# Side-chain replacements in a minibinder against a Nocardia WXG100 protein

The target is a WXG100 family type VII secretion target from Nocardia.

Target sequence: MSDILYDPATMNTLYDDLNHSGSQLRSEGSNLEDQAKAFNSALQGDNANQGFHATYTKWADEFDNHLQVLDQLQQSVEDALHRALAADSAVGQGFDVSF

Starting binder: PSAFPHKELAQVVLDIIAGTDDKRIKRAGRGLIDGIERLVDLFPAPDSPQAYEVIRRAKAVLDQ

Computed backbone of the complex, before any changes:
């Protein structure tokens, strides 16, 4: 019943989901930064600019923290996937990873 | 509490676009609101429902 915890197919699906989500987050974060700059430029000389900039900066700091956590999670899942694949390969293809 | 500032960011944009007739500000605001929505989709937070509500209101202002 605990075989699911070590199932390479389940770990591979998790890795792919995290990798895809991380790629999407970085792409959309870059797009949002460009759009925030355009919005900020449109507000140039307006008192609202200061409030927007402060709020965006707070958001960007939290987003950056989430990306760092995601990177750490991706690394942990990648390591677990390697361990799961090595165990599975030991049954079916033990030495071809090394050679 | 609103632990992640999705709602706060969307709210500031809504307040600004609702308070102006400047088409350049509204156009830039549209892009930004759409970008915020995509990011809320990608990583939900406890305030995501409130953020979506603010986004919905902002789109209504922009579609007038």
């Amino acid at each position: 019943m605990s075989d699911i915890l070590y199932d390479p197919a389940t770990m591979n699906t998790l890795y792919d989901d995290l990798n895809h989500s991380g790629s999407q987050l970085r792409s959309e974060g870059s797009n949002l930064e460009d759009q925030a700059k355009a919005f900020n430029s449109a507000l140039q000389g307006d008192n609202a600019n200061q409030g927007f900039h402060a709020t965006y900066t707070k958001w960007a700091d939290e987003f950056d923290n989430h990306l760092q956590v995601l990177d750490q999670l991706q690394q942990s899942v990648e390591d677990a996937l390697h361990r799961a694949l090595a165990a599975d390969s030991a049954v079916g293809q033990g030495f071809d990873v090394s050679f | 509490p609103s632990a992640f500032p999705h709602k706060e960011l969307a709210q500031v944009v809504l307040d600004i676009i609702a308070g102006t007739d400047d088409k350049r500000i509204k156009r830039a605001g549209r892009g930004l609101i759409d970008g915020i929505e995509r990011l809320v989709d990608l990583f939900p937070a406890p305030d995501s429902p409130q953020a979506y509500e603010v986004i919905r209101r902002a789109k209504a202002v922009l579609d007038q």

All structures and binding outcomes here are computed predictions rather than measurements.

Trial 1. The starting binder, the first template, receives A28S/G31S/L32F. Binder A28 rests on target F39, G31 grazes target Q35, and L32 contacts target L32, Q35, A36, F39 and F52. Predicted affinity is about the same, so the template stays. Binder S28 hydrogen-bonds to the target F39 backbone and F32 reaches target Y56, but positions 17 and 32 lose target F39, perhaps cancelling the gains.

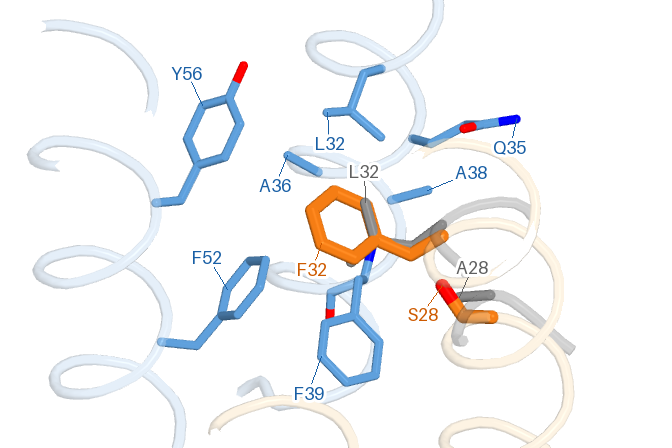
L32F and A28S near target F39, F52 and Y56, with old side chains gray, new ones orange and target residues blue. The close-ups each come from a single predicted structure, whose polar contacts are dashed; the text goes by what most predictions agree on, which may be fewer bonds.

Trial 2. I17W/R38Q replaces an isoleucine touching target F39 and an arginine salt-bridged to target E28. Predicted affinity is much lower. Both new residues only brush those partners. Neutral glutamine cannot keep the charge pair, a plausible cost, though the bulky tryptophan may also contribute.

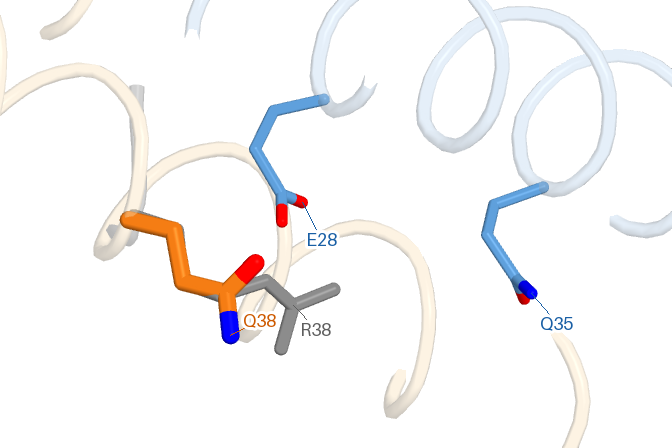
R38Q with target E28 and Q35.

Trial 3. R38Y/L39Y changes that same arginine and a leucine lying against target E28, L32, W59 and F63. The variant has far lower predicted affinity. Binder Y39 hydrogen-bonds to the backbone of target L25 and G29, but the salt bridge disappears. The added bonds apparently cannot offset the lost charge pair or the extra bulk.

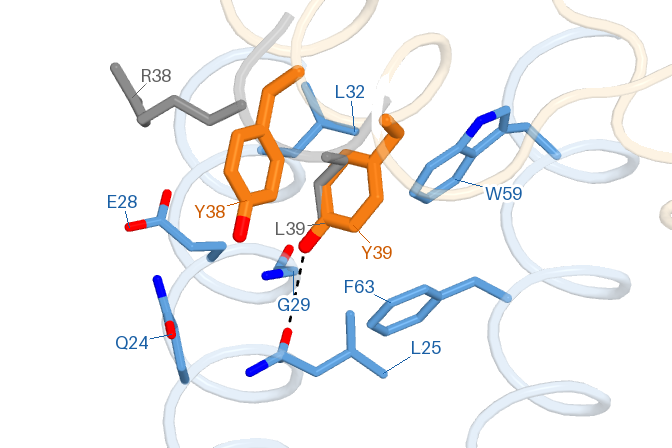
L39Y and R38Y with target L25, E28, G29 and W59.

Trial 4. In E8H/I25Y/L39K, the original glutamate pairs with target K58, the isoleucine touches target F39, A42 and L43, and the leucine meets target W59 and F63. Predicted affinity drops sharply. No reliable pose emerges, so burying lysine's charge among aromatic rings is only one possible cause.

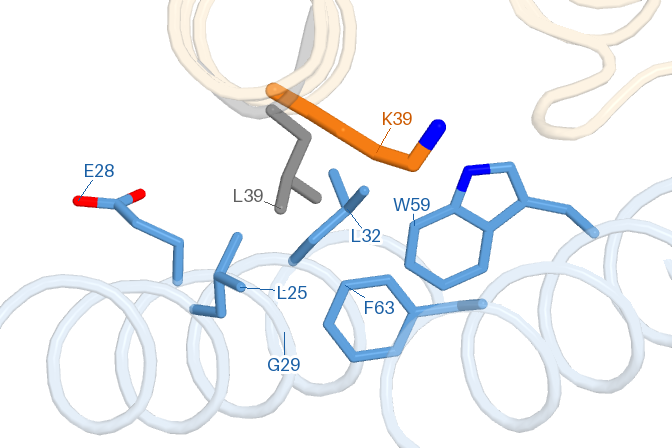
L39K with target L32, W59 and F63.

Trial 5. L9E/I25T/L32R alters binder L9, which lies on target T55, Y56 and W59, and two residues flanking target F39. Predicted affinity is far lower, and the binder's placement is uncertain. Three polar side chains, two of them charged, probably suit this largely hydrophobic surface poorly.

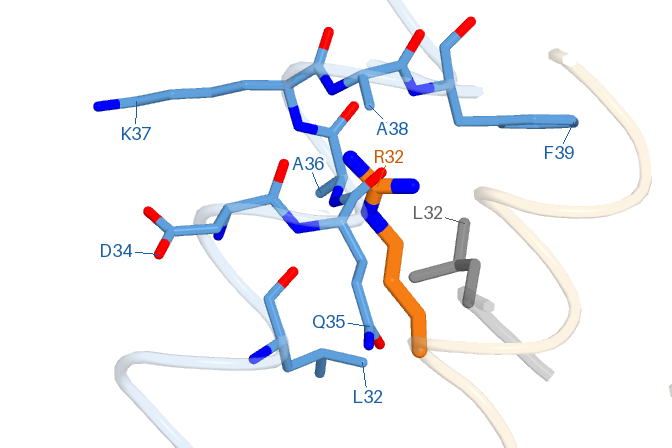
L32R, overlaid on the template's pose, near target Q35, A36 and F39.

Trial 6. V12L/I17M acts on the first helix, where binder V12 touches target F52 and T55, and I17 touches target F39. Predicted affinity is lower. Binder L12 keeps both partners, but M17 only skims its own, and V13 loses target F52. Shape seems to matter even when hydrophobic character is preserved.

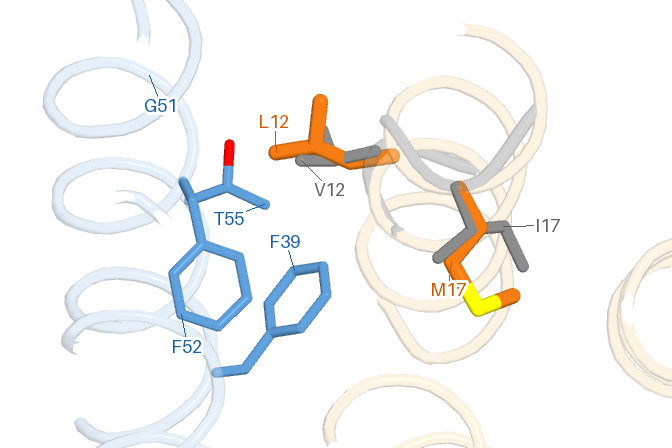
V12L and I17M with target F39, F52 and T55.

Trial 7. I25F/L32V replaces two second-helix residues that share target F39. The result is lower predicted affinity. Binder F25 trades that ring for target D46, while V32 retains only target Q35 and F39. Poorer packing is plausible, but the two effects cannot be separated.

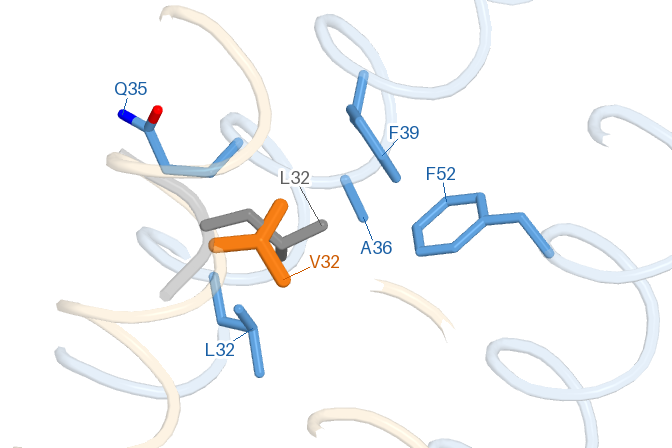
L32V with target L32, Q35, F39 and F52.

Trial 8. I25V/L32G/L42E changes the same pair plus binder L42, which sits against target Q24, L25 and E28. Predicted affinity falls steeply, with no dependable pose. Possible causes include reduced hydrophobic surface, a flexible glycine within the helix and a negative charge near target E28.

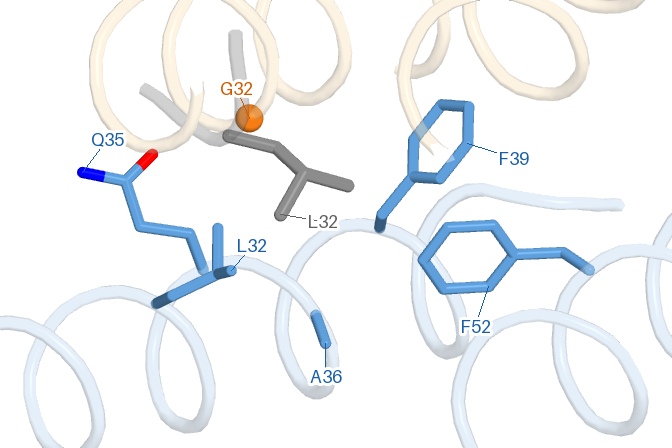
L32G with target Q35, A36 and F39.

Trial 9. L42D alone replaces the leucine beside target Q24, L25 and E28. Predicted affinity hardly moves, and the replacement is not kept. Binder D42 hydrogen-bonds to target Q24 but approaches the like charge of target E28, so attraction and repulsion may roughly balance.

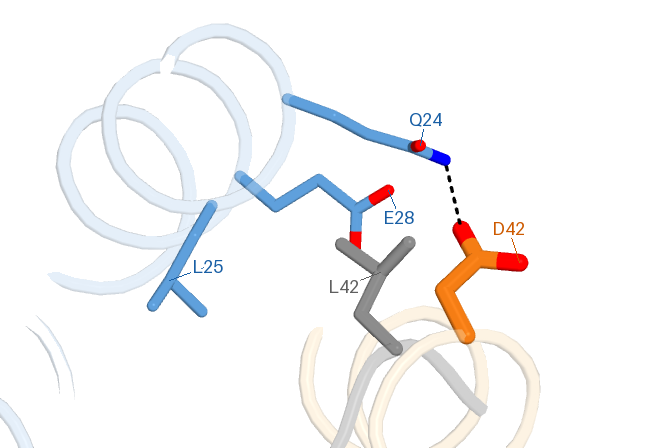
L42D with target Q24, L25 and E28.

Trial 10. G35A adds a methyl group to a second-helix glycine that scarcely reaches target L32 and Q35. Predicted affinity is higher, and this variant becomes the template. Binder A35 now nestles against both, and L9 also reaches target L32. Alanine probably fills a small gap, and it generally favors a helix more than glycine does.

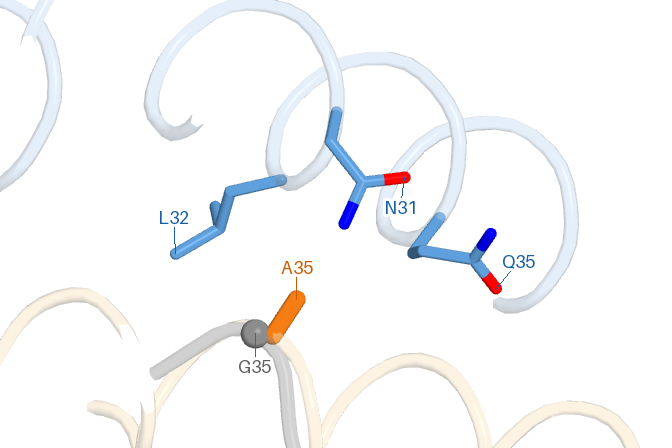
G35A with target N31, L32 and Q35.

Trial 11. V13F/A28I enlarges two residues touching target F39, with the valine also contacting target F52. Predicted affinity comes out lower. Binder I28 adds target A38, but F13 loses target F52, and binder L9 and L32 both lose target L32. The larger side chains may wedge the surfaces apart.

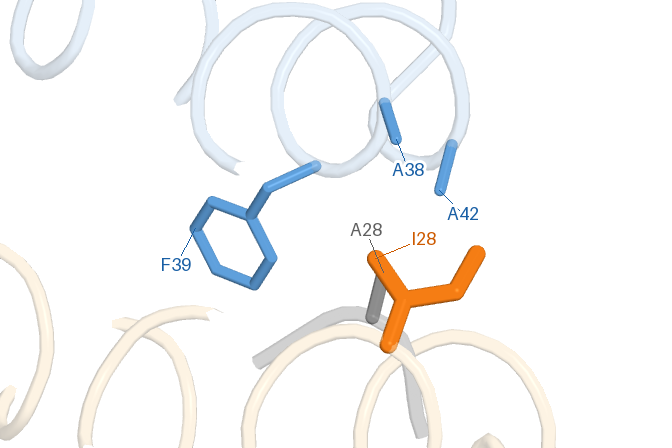
A28I with target A38, F39 and A42.

Trial 12. F43Q changes a binder loop residue that now rests on target L25 and H66. With predicted affinity essentially unchanged, the template stands. Glutamine keeps both contacts and hydrogen-bonds to target H66, suggesting that an aromatic ring is dispensable here.

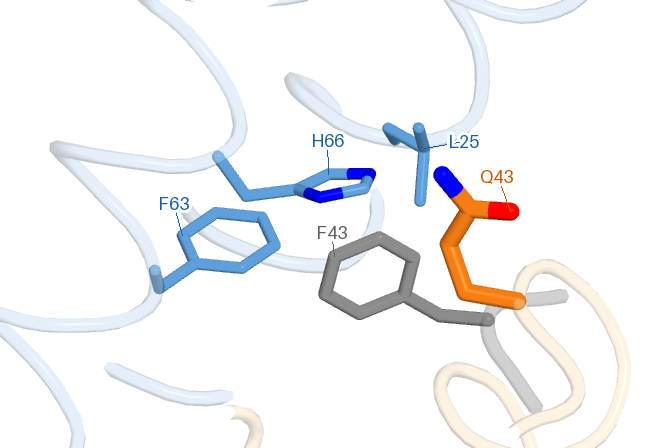
F43Q with target L25, F63 and H66.

Trial 13. I25Y/L32I/F43N alters that loop residue and the pair flanking target F39. Predicted affinity is much lower. Binder Y25 and N43 hydrogen-bond to target D46 and H66 respectively, while positions 25 and 32 both lose target F39. As in trial 7, a ring at position 25 may fit poorly, though its effect is not isolated.

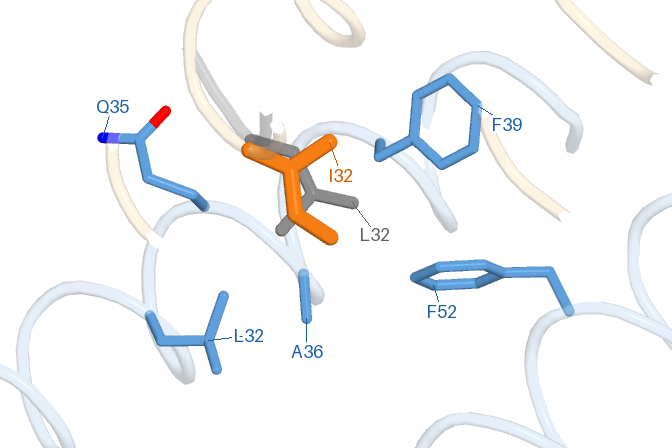
L32I with target L32, A36, F39 and F52.

Trial 14. V13F/G29Y replaces a valine against target F39 and F52 and a glycine just within reach of target F39. Far lower predicted affinity follows. There is no trustworthy pose to inspect, but two added rings could overcrowd the space around target F39.

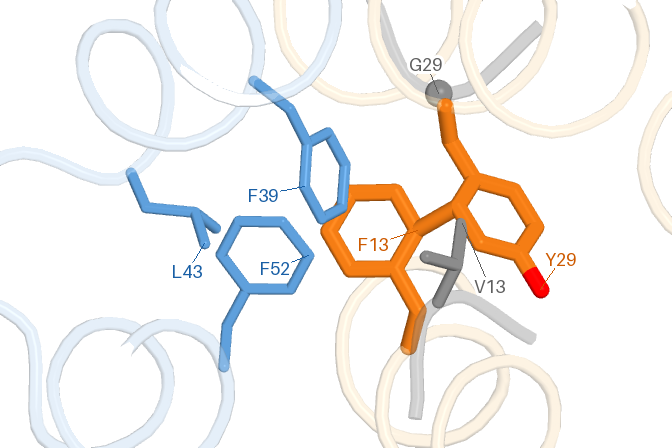
V13F and G29Y, overlaid on the template's pose, with target F39, L43 and F52.

Trial 15. L9Q puts an amide in place of the leucine contacting target L32, T55, Y56 and W59. This single replacement leaves predicted affinity much lower. Binder Q9 retains only target W59, and the salt bridge from binder E8 to target K58 disappears. The leucine likely serves as a hydrophobic anchor that also positions its neighbors.

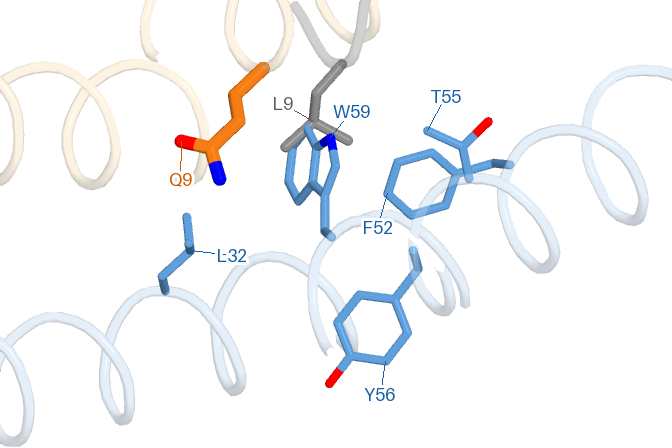
L9Q with target L32, T55, Y56 and W59.

Trial 16. F4R/H6S changes the start of the first helix, where binder F4 contacts target W59, E62, F63 and H66, and H6 now only grazes target W59. Predicted affinity rises, and both replacements enter the template. Binder S6 hydrogen-bonds to target W59, and L9 exchanges target L32 for F52. Binder R4 gives up the ring's packing and sits near the positive target K58, so its contacts do not explain the gain. Serine may help, but neither replacement is tested alone.

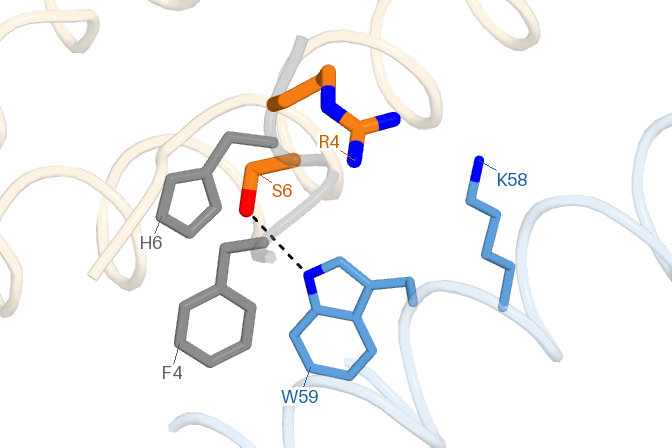
F4R and H6S with target K58 and W59, the preceding binder overlaid on the variant's pose.

Trial 17. G29I/I36L/R38H changes two residues that lightly touch target F39 and L32 respectively, plus the arginine paired with target E28. Predicted affinity is far lower, and no convincing pose is found. Crowding at binder position 29 and loss of the salt bridge are both plausible causes.

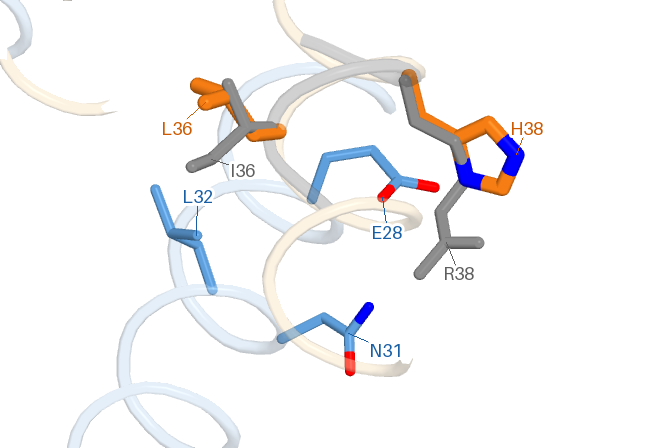
R38H and I36L with target E28, N31 and L32.

Trial 18. K7R/L32P/F43Q replaces a lysine with no steady target contact, the leucine spanning target L32, Q35, A36, F39 and F52, and the phenylalanine on target L25 and H66. Predicted affinity is higher, so all three are carried forward. Binder R7 still has no steady partner, P32 touches target Q35 and F39, and Q43 hydrogen-bonds to target H66. Elsewhere, binder R24 bonds to the target A42 backbone and I36 meets target L32, while I25 and A35 lose some packing. Proline usually disrupts helices, but here it might reseat the second helix. F43Q alone made little difference on an earlier template, and the source of the gain remains uncertain.

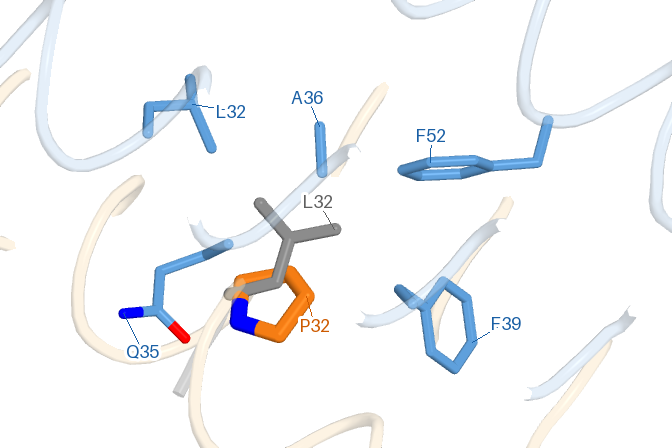
L32P with target L32, Q35, F39 and F52.

Trial 19. R24T/L42W replaces the arginine bonded to target A42 and the leucine on target Q24, L25 and E28. Predicted affinity is much lower, leaving the template in place. The pose is unresolved, but threonine may be too short to keep the bond, and tryptophan too large for its site.

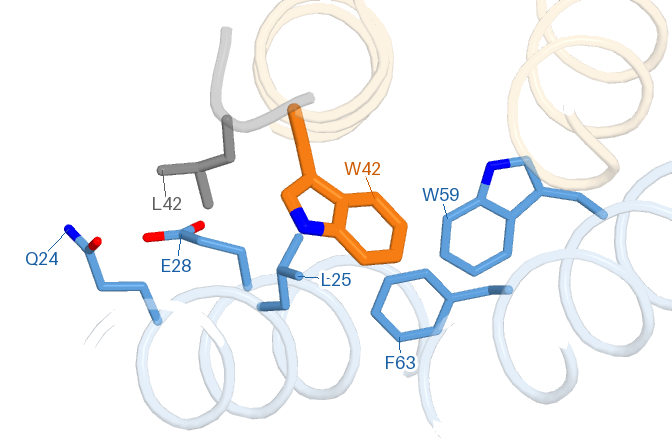
L42W, overlaid on the template's pose, with target Q24, L25 and E28.

The best design comes from trial 18 and carries F4R/H6S/K7R/L32P/G35A/F43Q. Its predicted affinity is much higher than the starting binder's, and its interface is modelled with confidence.

Final binder: PSARPSRELAQVVLDIIAGTDDKRIKRAGRGPIDAIERLVDLQPAPDSPQAYEVIRRAKAVLDQ

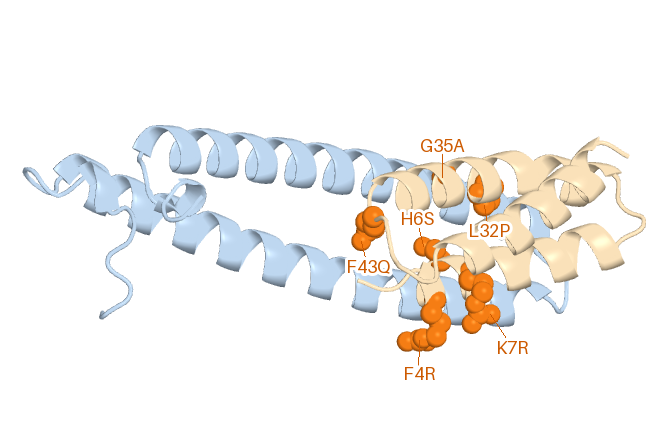
The final complex, with the target pale blue, the binder pale orange and side chains that differ from the start as orange spheres.

Against this target, the predictions favor two helices presenting mostly aliphatic side chains to target L32, F39, F52 and W59. Binder L9 is the best-supported anchor, accompanied by V12, V13, I16, I17, I25 and L39. Alanine is preferred to glycine at binder position 35, and positions 28 and 29 appear best kept small. Position 32 accepts phenylalanine or proline in particular combinations.

Around this core, the favored design pairs binder E8 with target K58 and binder R38 with target E28, while binder S6, R24 and Q43 hydrogen-bond to target W59, A42 and H66 respectively. Binder position 42 tolerates aspartate as well as leucine. The predictions argue against polar residues at binder positions 9 and 39, aromatic rings at 13, 25 and 29, and removal of R38, although only the warning about position 9 rests on a replacement made alone.